Scientist: The target is an ankyrin repeat domain-containing protein from Heyndrickxia: MKKEPLNIEIIREFIVAAHGNFEEVKRLVSKEPDLIHSVINWGGDDWESGLGAAAHTGNKEIAVWLLENGARMDIFAAAMLGHLNIVKEILNVYPDVIHSKGPHGIPLIRHAQIGGECALPVYEYLKSIVPEVSNK

The starting antibody Fv, numbered sequentially along each chain, is: VH: EVQLVQSGAEVKKPGSSVKVSCKASGGTSRFPADSWVRQAPGQGLEWMGVIIPLLRFTNYAQKFQGRVTITADESTSTAYMELSSLRSEDTAVYYCARTGPDGLITLLDYWGQGTLVTVSS VL: NFMLTQPHSVSESPGKTVTISCTRSSGSITDKYVQWYQQRPGSAPTTVIYENWNRASGVPDRFSGSIDSSSNSASLTISGLKTEDEADYYCQSAGDDKFGVVFGGGTKLTVL

Colleague: All structures and binding changes here are computed predictions, not measurements.

Scientist: What happens to binding with heavy F31→L + heavy R56→G + light E51→D?

Colleague: It is predicted to stay put, so we keep the starting design. Heavy L31 still meets target H104 but loses H19 and H56. Two salt bridges also disappear, heavy R56 to target E9 and light E51 to target R110. The contacts don't explain why this costs so little.

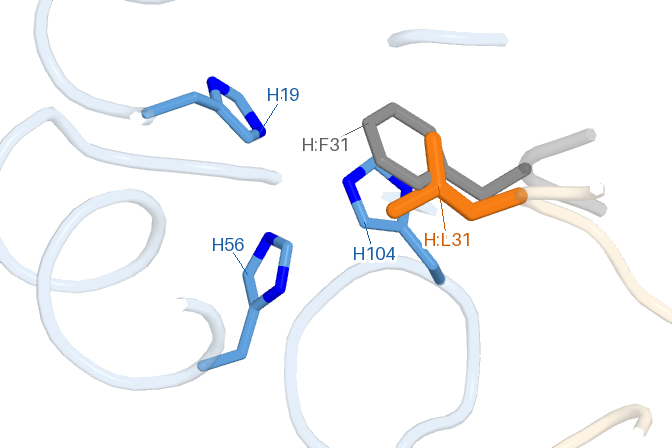
Heavy F31→L beside target H19, H56 and H104, with the old side chain gray, the new orange and target residues blue. These views use one predicted model apiece and draw its polar contacts as dashes; the text counts only contacts that most of the models share.

Scientist: Is heavy I105→L a gain or a loss?

Colleague: A predicted wash, and it isn't kept. Either isomer only grazes target T57, though heavy L55 gains a backbone hydrogen bond to target R12.

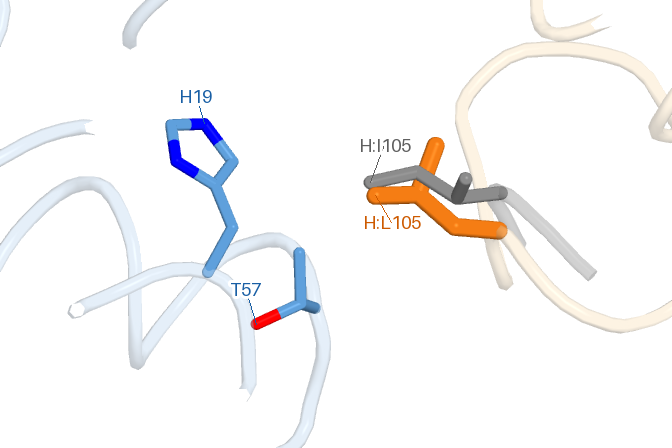
Heavy I105→L near target H19 and T57.

Scientist: Is light D97→N harmful or helpful?

Colleague: Helpful, by prediction, and this becomes the working design. Neither residue steadily contacts the target, so removing the charge presumably acts indirectly. Heavy F57 now meets target V16, light F99 meets target G20, and the heavy L55 backbone bonds to target R12.

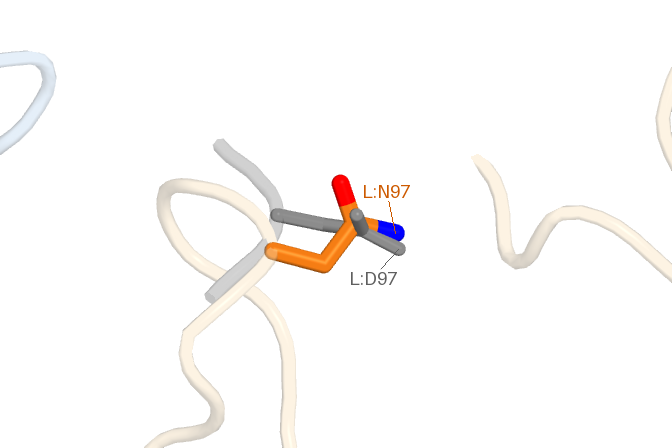
Light D97→N, with no target residue close enough to draw.

Scientist: What does heavy R56→Y do to binding?

Colleague: Predicted binding falls sharply. Tyrosine still rests against target R12, without arginine's like charge, but loses the salt bridge to target E9. Light F99 also leaves target G20. The bridge alone seems an insufficient explanation, since the earlier glycine variant tolerates losing it.

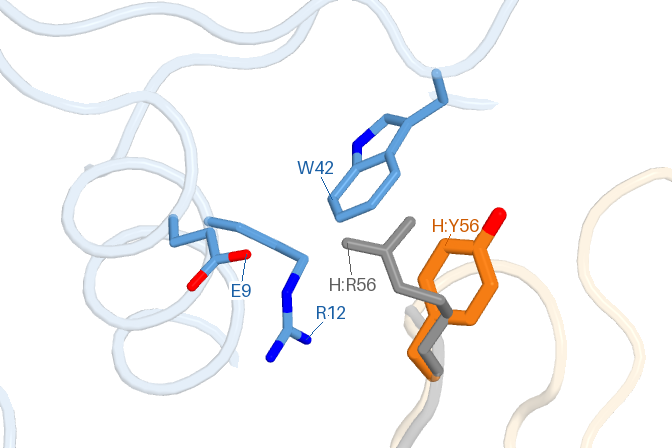
Heavy R56→Y among target E9, R12 and W42.

Scientist: Would you call heavy F57→S a gain or a loss?

Colleague: A computed loss. The ring covers target V16, which little serine hardly reaches, probably sacrificing hydrophobic contact. Light Y33 also loses its bond to the target I114 backbone, and light F99 its contact with target G20.

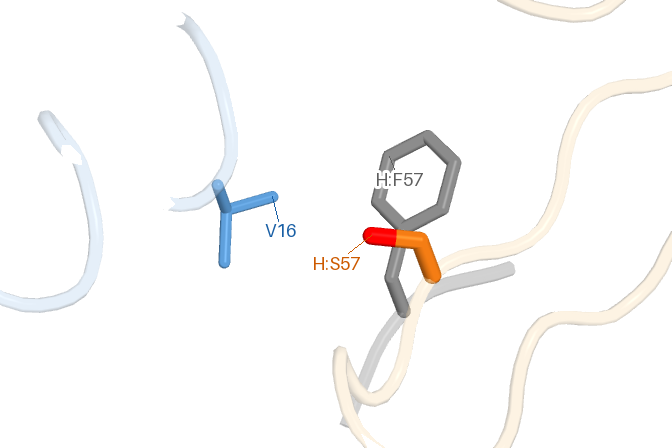
Heavy F57→S beside target V16.

Scientist: Does light K98→S hurt or help?

Colleague: It helps in the predictions and joins the working design. Lysine has no steady partner here. Serine nestles against target G20, bonding backbone to backbone, and hydrogen-bonds to target N59, while light N97 gains target N21. A small polar residue plausibly lets CDR-L3 approach these target loops.

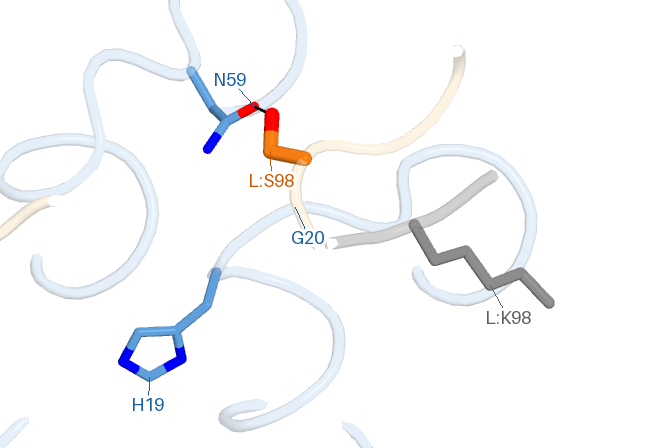
Light K98→S near target H19, G20 and N59, with the old binder laid onto the new pose.

Scientist: What happens with heavy F31→N + heavy F57→L + light S98→P?

Colleague: Modelled binding goes down. Heavy N31 hydrogen-bonds to target H104 but gives up H19 and H56, and heavy L57 only brushes target V16. Light P98, lacking a hydroxyl and a backbone NH, touches target N21 instead of bonding to G20 and N59. Any of the three could contribute.

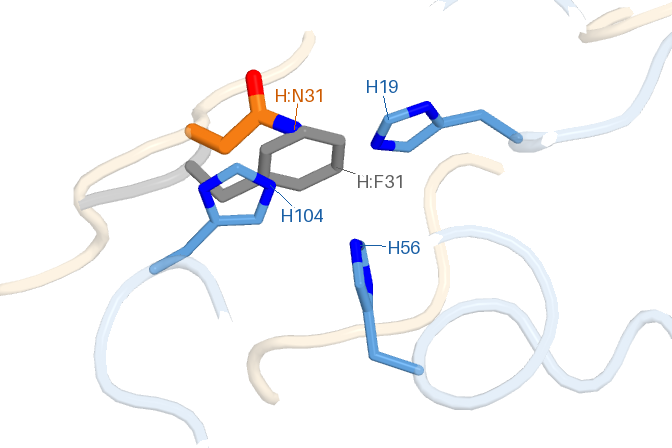
Heavy F31→N beside target H19, H56 and H104.

Scientist: Is heavy L55→N + heavy L104→N + light Y50→L a gain or a loss?

Colleague: A large predicted loss, with a shifted pose. Heavy N55 stays against target V16 and W42 and hydrogen-bonds to H19, but loses the backbone bond to R12. Heavy N104 only skims target R110 and I114, where leucine lies against T57 and I114. Light position 50 has no steady contact either way. Putting polar amides against nonpolar surfaces may be costly, but neither is tested alone.

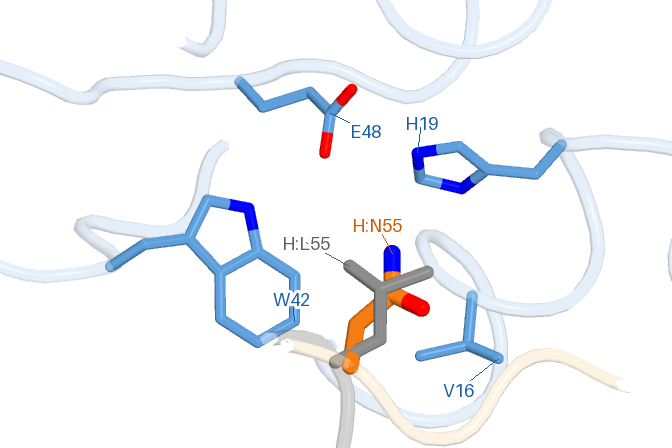
Heavy L55→N among target V16, H19, W42 and E48.

Scientist: Is heavy R30→Y + heavy P101→L + heavy D102→K harmful or helpful?

Colleague: Very harmful, by prediction, and no reliable pose emerges. In the working design, heavy R30 pairs with target D45, the heavy D102 backbone bonds to target R110, and heavy P101 has no steady contact. Breaking that pair, putting lysine near arginine or reshaping the loop might each matter.

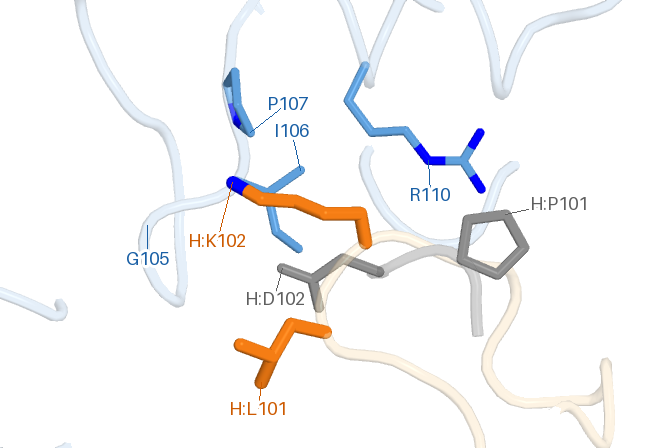
Heavy D102→K + heavy P101→L laid onto the earlier pose, near target G105, I106, P107 and R110.

Scientist: Where does binding go with heavy L54→I + heavy I105→F + light Y33→H?

Colleague: It is expected to hold level, so none is kept. Heavy I54 retains target W42 but loses H104. Heavy F105 settles against target H19 and T57, while heavy F31 loses H19. Light H33 bonds to the target backbone at I114 but no longer G116. Gains and losses may cancel.

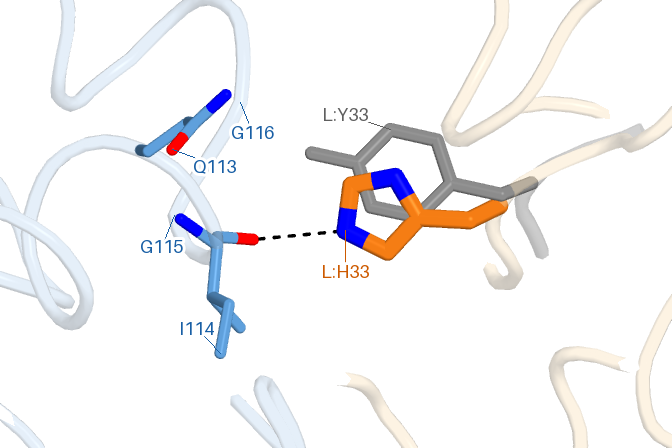
Light Y33→H beside target Q113, I114, G115 and G116.

Scientist: Is heavy L55→D a gain or a loss, in your view?

Colleague: A large computed loss, leaving no trustworthy pose. Leucine sits among target V16, H19 and W42, and burying a carboxylate in that largely nonpolar patch probably means shedding water with little in return.

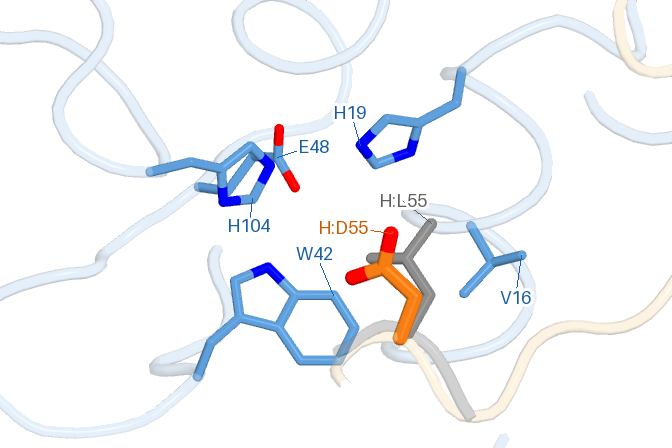
Heavy L55→D laid onto the earlier pose, among target V16, H19, W42, E48 and H104.

Scientist: Does heavy G100→A + heavy D109→Y + light G100→I harm or help?

Colleague: It is predicted to help, and all three enter the working design. None has a steady target contact before or after. Light Y33 gains a bond to the target Q113 backbone, while heavy R56 loses its bridge to target E9. Replacing glycines might stiffen the loops, but the contacts don't settle the cause.

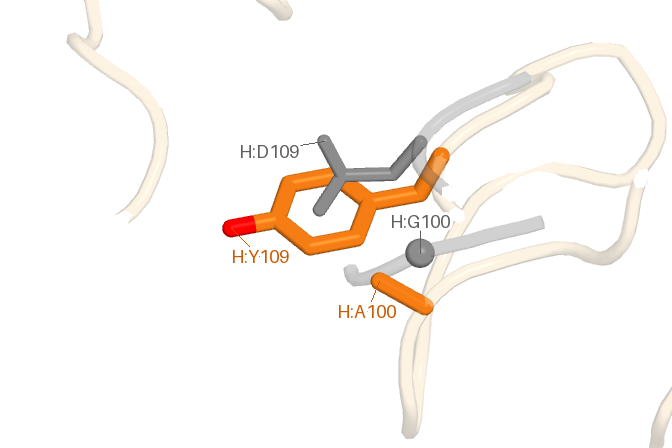
Heavy D109→Y + heavy G100→A, with no target residue close enough to draw.

Scientist: What happens to binding with light F99→M?

Colleague: It stays about the same in the model, so phenylalanine remains. Methionine keeps target H19 and G20 but drops V16 and N21, and heavy F31 loses target H19. A flexible hydrophobic side chain apparently suffices.

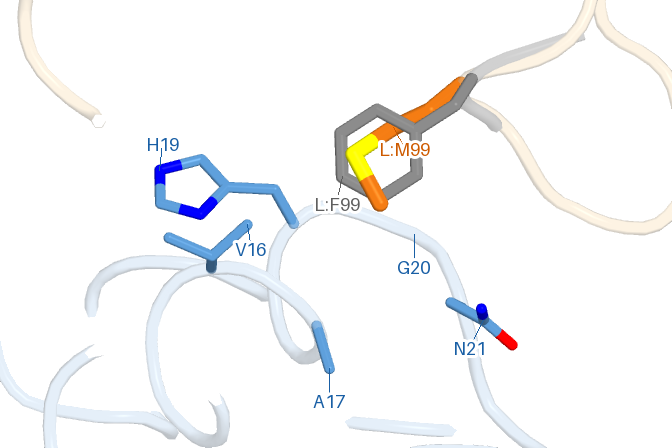
Light F99→M near target V16, A17, H19, G20 and N21.

Scientist: Is heavy F57→Y a gain or a loss?

Colleague: Neither, by prediction, and it isn't kept. Both rings lie against target V16. Alongside serine's result, that suggests the ring matters and an added hydroxyl is tolerated.

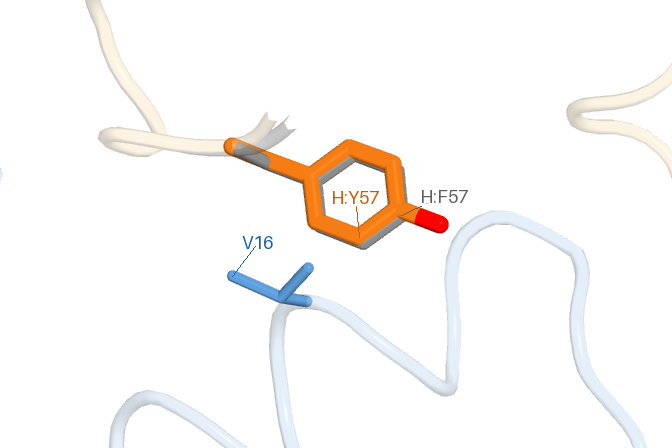
Heavy F57→Y beside target V16.

Scientist: Is heavy R30→L + heavy D102→S + heavy L104→K harmful or helpful?

Colleague: Strongly harmful, as modelled. Heavy L30 trades the target D45 bridge and H104 contact for I106. Heavy S102 loses the backbone bond to target R110. Heavy K104 bonds to the target backbone at T57 and G58 but leaves I114, and light Y33 loses its bonds to target Q113 and I114. No single mutation can take the blame.

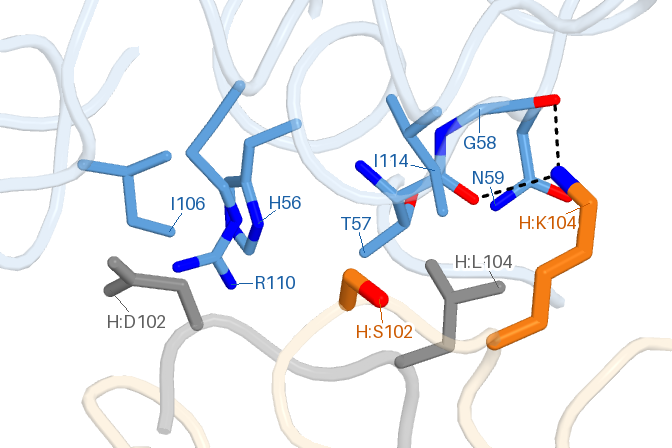
Heavy L104→K + heavy D102→S near target T57, G58, R110 and I114.

Scientist: Which variant ranks best overall?

Colleague: The one carrying light D97→N + light K98→S + light G100→I + heavy G100→A + heavy D109→Y, predicted to bind far better than the start: VH: EVQLVQSGAEVKKPGSSVKVSCKASGGTSRFPADSWVRQAPGQGLEWMGVIIPLLRFTNYAQKFQGRVTITADESTSTAYMELSSLRSEDTAVYYCARTAPDGLITLLYYWGQGTLVTVSS VL: NFMLTQPHSVSESPGKTVTISCTRSSGSITDKYVQWYQQRPGSAPTTVIYENWNRASGVPDRFSGSIDSSSNSASLTISGLKTEDEADYYCQSAGDNSFIVVFGGGTKLTVL

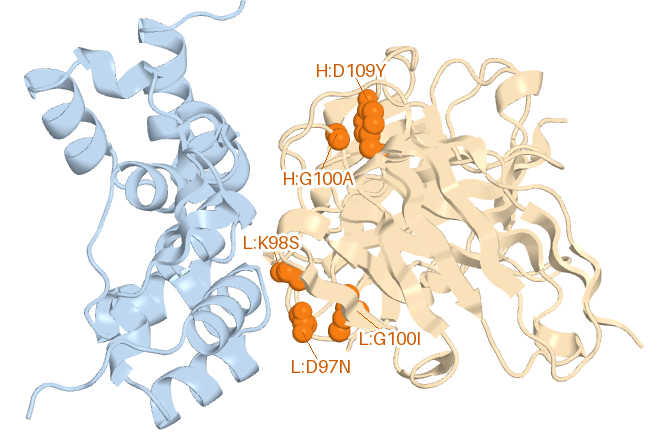
The final complex, with the target pale blue, the binder pale orange and side chains differing from the start as orange spheres.

Scientist: What does this target want from a binder?

Colleague: The predictions favor hydrophobic cover over target V16, H19 and W42, most clearly leucine at heavy 55 and an aromatic ring at heavy 57, supported by heavy L54 and phenylalanine or methionine at light 99. Near target G20, N21 and N59, they favor neutral light N97 and small, polar light S98.

With less certainty, since the evidence comes from combined mutations, they favor heavy R30 facing target D45, heavy D102 beside target R110, heavy L104 against target T57 and I114, and the noncontacting trio of heavy A100, heavy Y109 and light I100. They argue against aspartate at heavy 55, tyrosine at heavy 56 and serine at heavy 57.